A Minibinder Against a DUF1433 Domain Protein, Mutant by Mutant

The most distinctive feature of this site is a phenylalanine on the target's surface, sitting on a short helix beside several acidic residues. Next to it runs a β-strand with an open edge, rich in serine and threonine. The target is the DUF1433 domain-containing protein from the Bacillus cereus group, and the binder is a minibinder of 88 residues.

Target sequence: MTIIIIFFIGWCKNENNKEEEIINKAKEETIQYFKKTEGIDVTITDHEFGPKDFQTISISGYVTNDKTKEFTASVQYANNYHIGSISTTKNLELKN
Starting binder sequence: EEFYMKADPEEAEPLNKLAEFVKENKLDGIVLEEISDGRYILNLTDADADFEDVKELVEDAFSESGNDELKKFLLWFLRVFYKLAKKK

Modelled complex:
Amino acid sequence: MTIIIIFFIGWCKNENNKEEEIINKAKEETIQYFKKTEGIDVTITDHEFGPKDFQTISISGYVTNDKTKEFTASVQYANNYHIGSISTTKNLELKN
Amino acid sequence: EEFYMKADPEEAEPLNKLAEFVKENKLDGIVLEEISDGRYILNLTDADADFEDVKELVEDAFSESGNDELKKFLLWFLRVFYKLAKKK
């Protein structure tokens, strides 16, 4: 009985660690994209996993010095964390 | 309310199909328009609609379609913009 319970707890922890790793890597990739490509510092506010078969997570945030400039990046975590698209409020123009 | 989107060129074909679908089905309150290669404007013209309202509209538009993949992509795509608009 106890051995089964311990094994189940370990399995649940492993699954949560995988999701947390995806979230953290997607957040870091998003921050690096804005810094390297647009020259902008951003603050992350939220994430949301898409349908499982899309293997995509949305990373939302704002420009660190201007909370009115908001974005959501769609990050393909099964494709080397490639950012497939970025959606923004009208006042945040992506130049590159 | 208007939003911008930039997408990779290799993802442009699915987005162009969605823009065409939105236009052909006249989804009230949603206007999606390509302004240049890989760059789009999305306009949410119904200030009172939340995501559940638009989800119902999309479900109705696809009610006789066999294209579940396009429907899921459109719903996921619109979810992003409704979060930006701070609508539930």

The phenylalanine is F54 of the target. In the starting model, F73 and W76 on the binder's helix 3 packed against it, while K72, R79 and K83 on the same helix paired with target acids D53, E48 and D46. The binder's strand 1 lined up with the target's edge strand, where the backbones of Y4 and K6 bonded to those of T88 and I86. D8 and E11 reached H82 and Q76 at the strand's far end.

Structures and outcomes alike were computed, not measured: each effect came from comparing how a structure prediction model rated the interfaces. Every mutant was built on the best design so far, and its changes were kept only if the mutant was predicted to bind better.

1. K55I / the target: predicted to be strongly unfavorable. K55 sat on the binder's helix 2 and had no steady contact with the target. With isoleucine there, the model no longer placed the residue with confidence. The contacts do not explain so large a loss, so the cause may lie within the binder itself. The starting design remained the best.

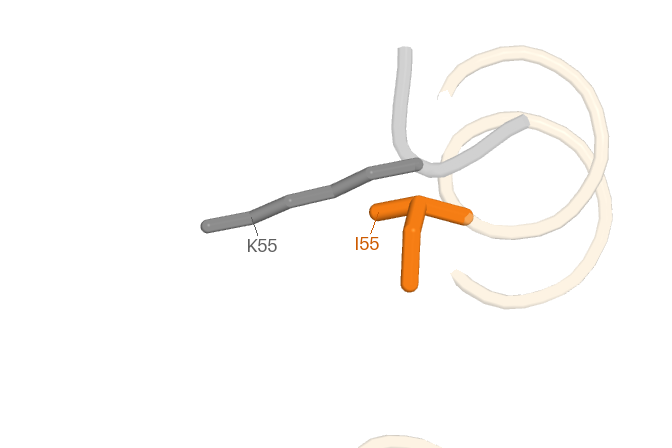
K55I, with the old side chain in gray and the new one in orange, laid onto the earlier pose; no target residue (these are drawn in blue) is close enough to appear. Dashes in these pictures mark polar contacts in a single prediction; some don't hold up in repeat predictions, and the text doesn't count them.

2. Here M5K + K6H was predicted to lower binding by a wide margin. Both residues sat on strand 1. M5 had rested on target residues S85 and S87, while K6 packed on L94 and N96 and its side chain bonded to the backbone of N96. Neither replacement was confidently placed. Histidine is shorter than lysine and may not have replaced its reach, but the two changes came together and cannot be separated. Neither was kept.

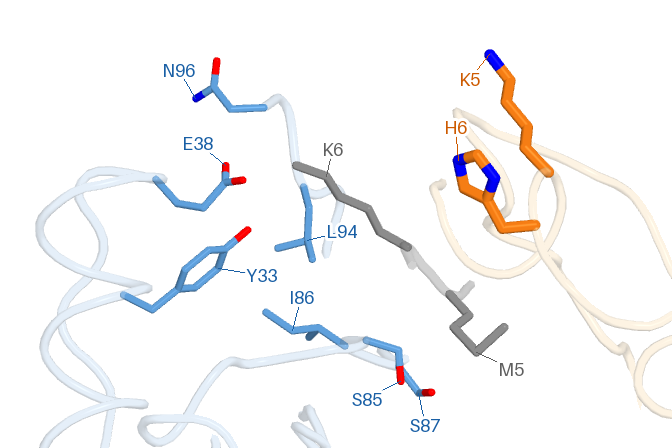
M5K and K6H laid onto the earlier pose, near target residues Y33, E38, S85, I86, S87, L94 and N96.

3. For this binder, F3V + K88Q was predicted to help binding. F3, at the start of strand 1, had packed on the target's T89; V3 packed on S87 instead. K88, at the binder's tail, touched nothing steadily before or after. Elsewhere, W76 gained packing on T56 and I57 and a hydrogen bond to S74, while giving up E48. A smaller side chain may have suited the strand edge, but the pair shares the credit. This mutant became the best design so far.

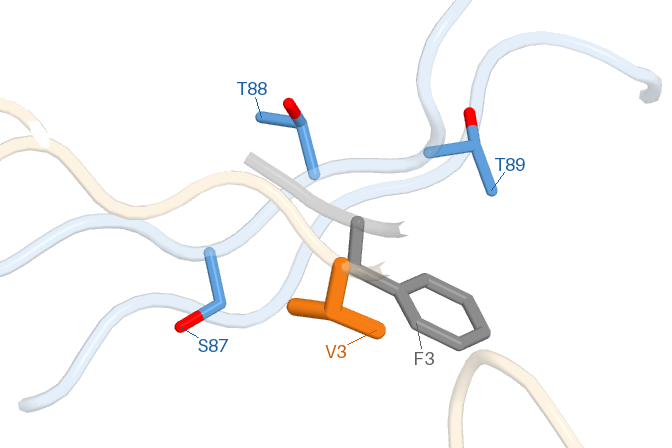
F3V, near target residues S87, T88 and T89.

4. Binding of the target by this binder after E11Q was predicted to deteriorate sharply. E11, on helix 1, had made a hydrogen bond to Q76 and packed on G84. Q11 is nearly the same size but carries no charge, and it only grazed those two residues. The lost negative charge is the likeliest reason. The change was dropped.

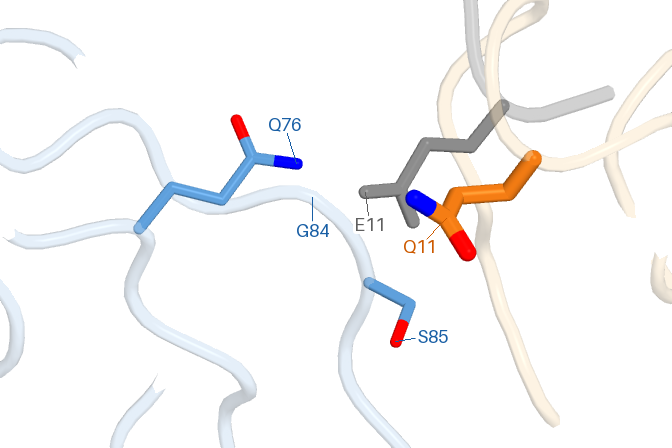
E11Q, near target residues Q76, G84 and S85.

5. K83E vs. the best design so far: much weaker, by prediction. K83, on helix 3, had formed a salt bridge with the target's E48 and a hydrogen bond to S58. The change put a negative charge where a positive one had faced an acid, and E83 could not be placed with confidence. Repulsion from E48 probably accounts for the loss. K83 stayed.

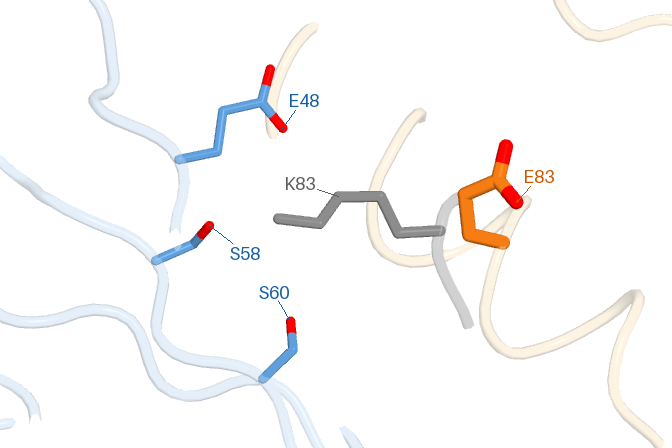
K83E, near target residues E48, S58 and S60.

6. The E2Y + K83Y mutant should bind the target far less avidly than the best design so far, according to the model. Y2, in the loop before strand 1, packed on the target's K90, which E2 had only brushed. Y83 gave up the salt bridge with E48 and the bond to S58, keeping just a faint touch on E70. Tyrosine has no positive charge to offer E48, a plausible reason for the drop, though E2Y was never tried alone. The mutant was set aside.

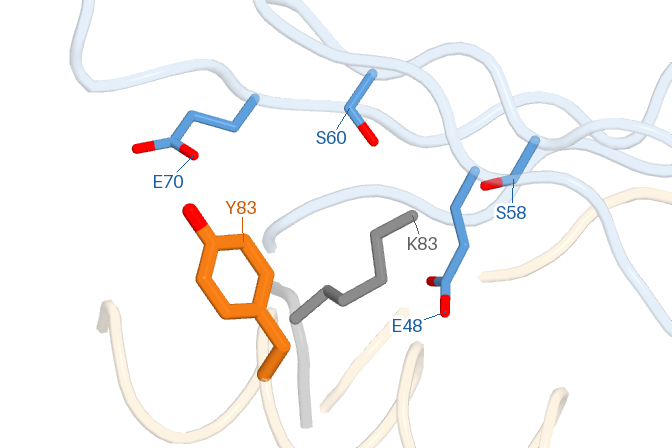
K83Y, near target residues E48, S58, S60 and E70.

7. K6L + W76T / the target: strongly unfavorable in the prediction. L6 kept its backbone bond to I86 and its packing on L94 and N96, but lost the side-chain bond to the backbone of N96. On helix 3, W76 had covered G50, F54, T56, I57, S58 and S74; T76 only skimmed P51. Threonine is far too small to fill a tryptophan's place, which probably weighed heavily, but the pair leaves the shares unknown. Both residues were restored.

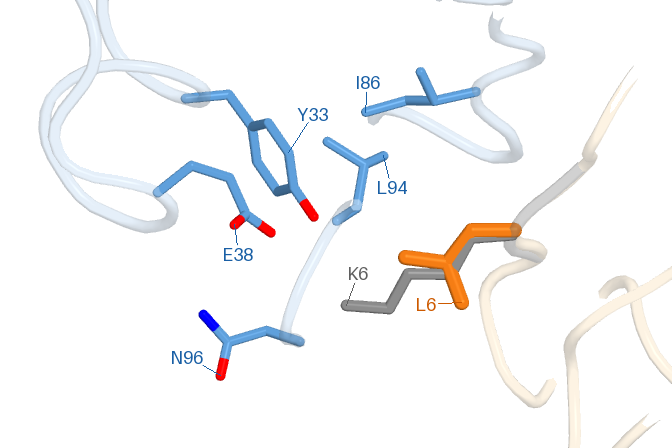
K6L, near target residues Y33, E38, I86, L94 and N96.

8. Here F73V was predicted to lower binding, clearly but not drastically. F73, on helix 3, had packed on the target's F54. V73 is also nonpolar but smaller and not aromatic, and it hardly met F54. W76 also lost its hydrogen bond to S74. The reduced contact with F54 likely explains the result. F73 was retained.

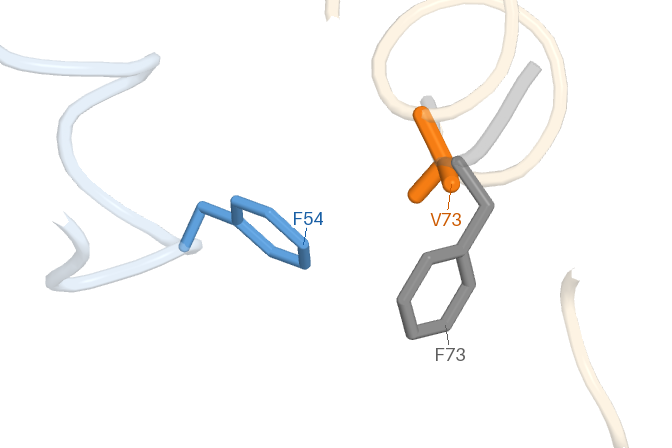
F73V, near target residue F54.

9. For this binder, Y4L was predicted to hinder binding severely. Y4 lay on strand 1, with its backbone bonded to that of T88 and its side chain on K90. L4 kept both contacts. The losses appeared elsewhere: M5 came away from S87, and W76 from I57 and from its bond to S74. Contacts at position 4 therefore do not explain the outcome. The best design so far was unchanged.

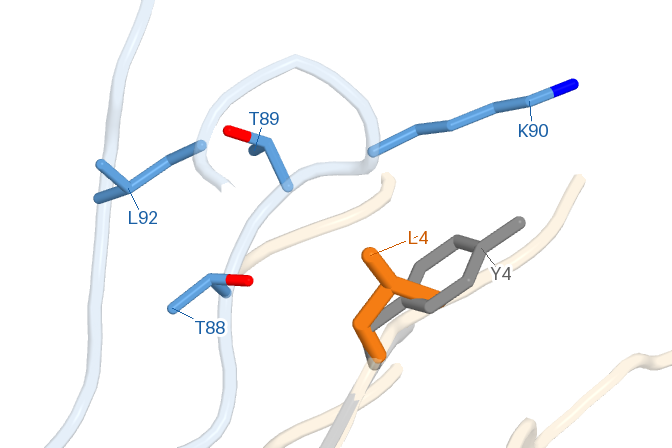
Y4L, near target residues T88, T89, K90 and L92.

10. Binding of the target by this binder after K6R was predicted to deteriorate, though less than with many other changes. On paper, R6 looked richer: it kept the backbone bond to I86 and the side-chain bond to the backbone of N96, and added a hydrogen bond to Y33 and a salt bridge with E38. It gave up only its packing on N96. The contact list does not account for the decline, a reminder that more contacts need not mean a better prediction. K6 was kept.

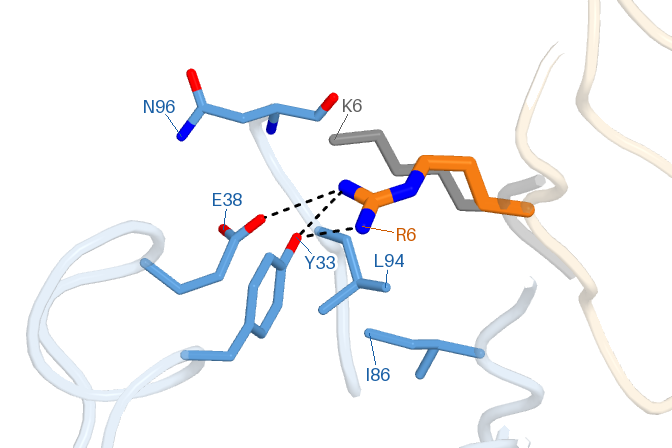
K6R, near target residues Y33, E38, I86, L94 and N96.

11. F73E + R79H vs. the best design so far: much weaker, as modelled. Both changes were on helix 3. E73 still packed on F54, but it brought a negative charge to a patch that already holds the target's D53. H79 kept a hydrogen bond and packing with E48, without the salt bridge R79 had made. Weaker charge pairing is a reasonable inference, but the two effects cannot be told apart. Neither change was carried forward.

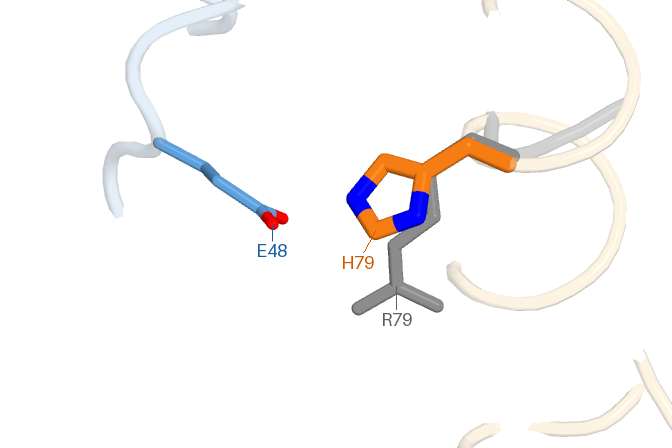
R79H, near target residue E48.

12. The M5L + L84D mutant should bind the target far less avidly than the best design so far, by prediction. M5 had packed on S87 from strand 1. L84, near the end of helix 3, had covered E70, F71, S87 and T88. Neither new residue was confidently placed. An aspartate at 84 would swap a nonpolar side chain for a negative one close to the target's E70, a likely source of trouble, though M5L may have contributed. The mutant was discarded.

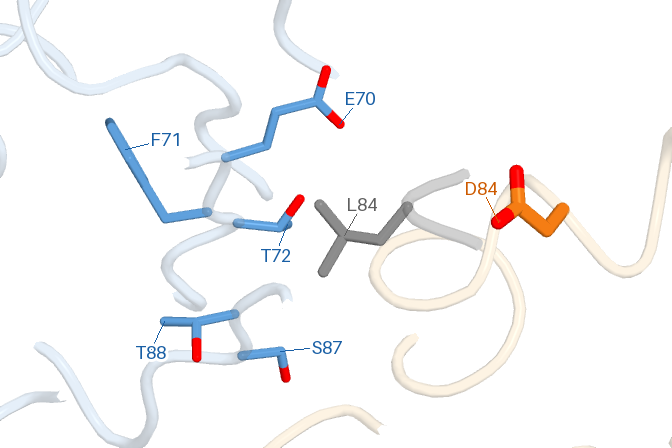
L84D laid onto the earlier pose, near target residues E70, F71, T72, S87 and T88.

13. E11D / the target: strongly unfavorable, the model predicted. Aspartate keeps the negative charge of E11 but is shorter. D11 still packed on G84, yet its hydrogen bond to Q76 was gone. W76 also lost its contacts with S74, and K87 its salt bridge with E70. The shorter reach at position 11 may be to blame. E11 remained.

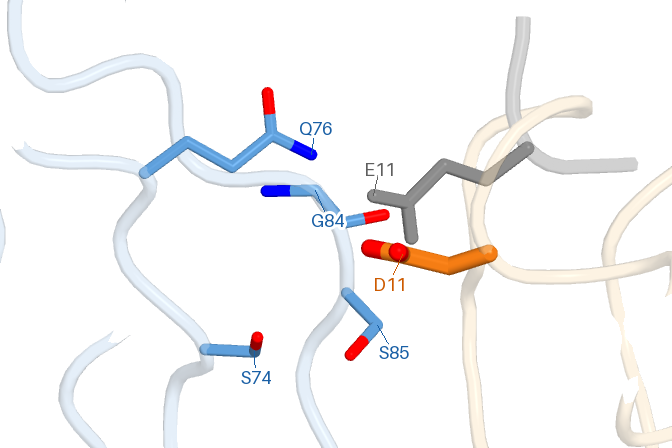
E11D, near target residues S74, Q76, G84 and S85.

14. Here R39Y + W76S was predicted to lower binding by a wide margin. R39, on strand 3, had used its side chain to bond to the backbone of L94; Y39 only brushed L92, E93 and L94. S76 was left with glancing touches on P51 and F54 in place of the broad tryptophan contact. The loss of that large aromatic surface probably mattered, but R39Y clouds the reading. Both changes were rejected.

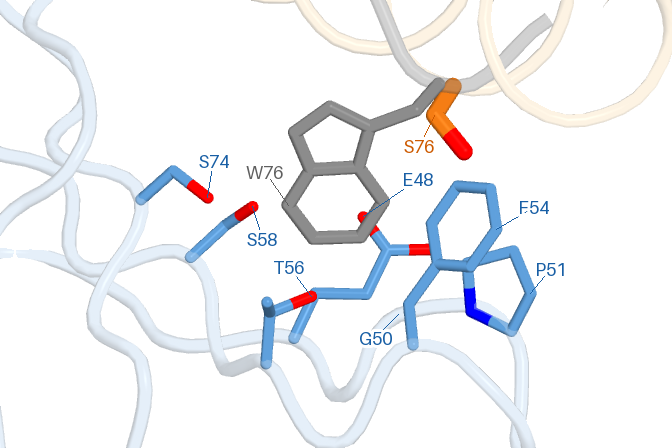
W76S, near target residues E48, G50, P51, F54, T56, S58 and S74.

15. For this binder, M5I was predicted to help binding. On strand 1, M5 had packed on S87, whereas I5 only lightly touched S85, I86 and S87. Elsewhere, K6 gained a hydrogen bond to Y33, and K72 packed on F54. The direct contacts at position 5 became lighter, so they do not explain the gain. I5 was carried forward in the new best design so far.

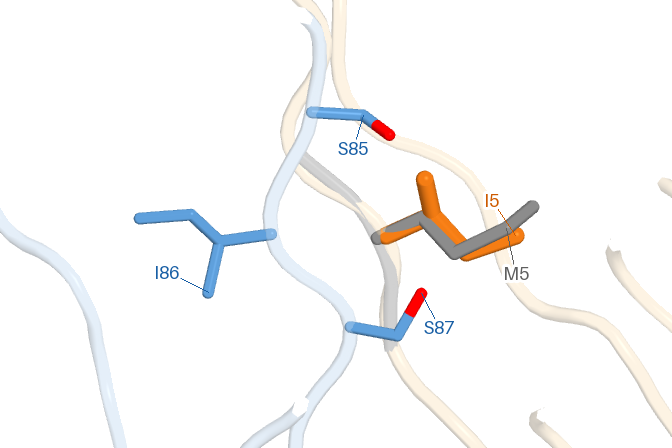
M5I, near target residues S85, I86 and S87.

16. Binding of the target by this binder after P14R was predicted to improve. P14 sat on helix 1 without steady target contact, and R14 made none either. Around it, R79 gained packing on E48, while E11 lost its bond to Q76 and K72 its packing on F54. That mixed exchange does not explain the improvement. R14 was kept, giving another new best design so far.

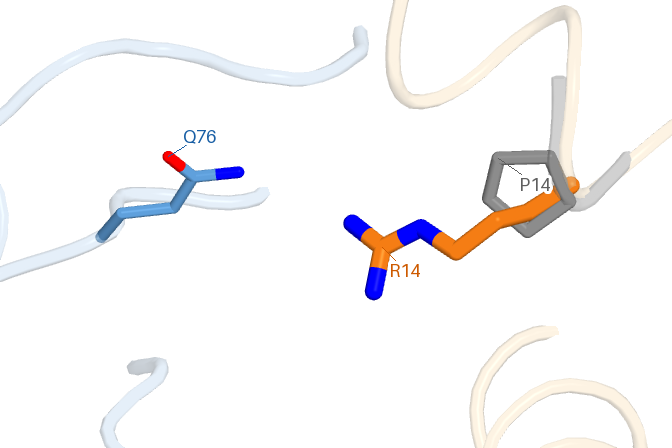
P14R, near target residue Q76.

17. Y4N + A47P vs. the best design so far: equivalent, by prediction. N4 kept the backbone bond to T88 but lost the packing on K90, which E2 took up instead. E11 also gained packing on S85. A47, in a loop, touched nothing steadily, and neither did P47. The new contact on K90 may have offset the lost one. With no predicted gain, the changes were not adopted.

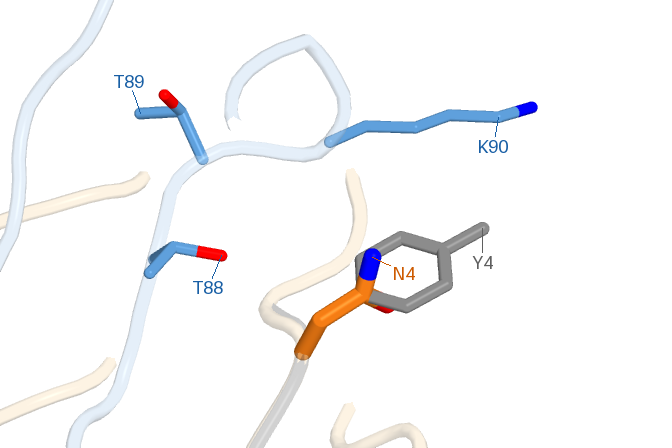
Y4N, near target residues T88, T89 and K90.

The overall best was therefore the P14R mutant, which differs from the start by F3V, K88Q, M5I and P14R. It was predicted to bind far better than the starting design, with a confidently modelled interface.

Final binder sequence: EEVYIKADPEEAERLNKLAEFVKENKLDGIVLEEISDGRYILNLTDADADFEDVKELVEDAFSESGNDELKKFLLWFLRVFYKLAKKQ

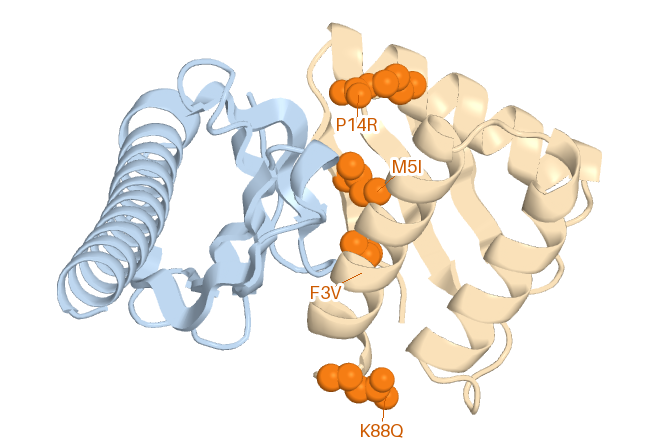
The whole final complex, with the target in pale blue, the binder in pale orange, and the side chains that differ from the start as orange spheres.

What does this target want from a binder? The predictions favor a helix that sets aromatic side chains against F54 and positive ones against the nearby acids. Position 73 did best with phenylalanine; valine alone was worse. Position 76 appears to need a large aromatic, since threonine and serine both accompanied steep losses, though always beside another change. Position 83 wants a positive charge facing E48: glutamate alone failed badly, and tyrosine did so in a pair. R79 probably helps there too, and L84 seems to call for a nonpolar side chain, but each was tested only in company.

Along the edge strand, the predictions favor backbone pairing with I86 and T88. Position 6 did best with lysine; even arginine was worse. Position 4 accepted asparagine alongside A47P but not leucine, so a polar side chain may be safer there. Position 5 favored isoleucine, for reasons the contacts do not show. Position 11 favored glutamate over both glutamine and aspartate, implying that charge and length both count. Its bond to Q76 cannot be the whole story, because the final design lacks it and bonds to S85 instead.

What the predictions advise against is negative charge facing E48 or E70, small side chains in place of W76, and the assumption that residues away from the interface are free to change. K55I and P14R both lay outside it, and both shifted the prediction, in opposite directions.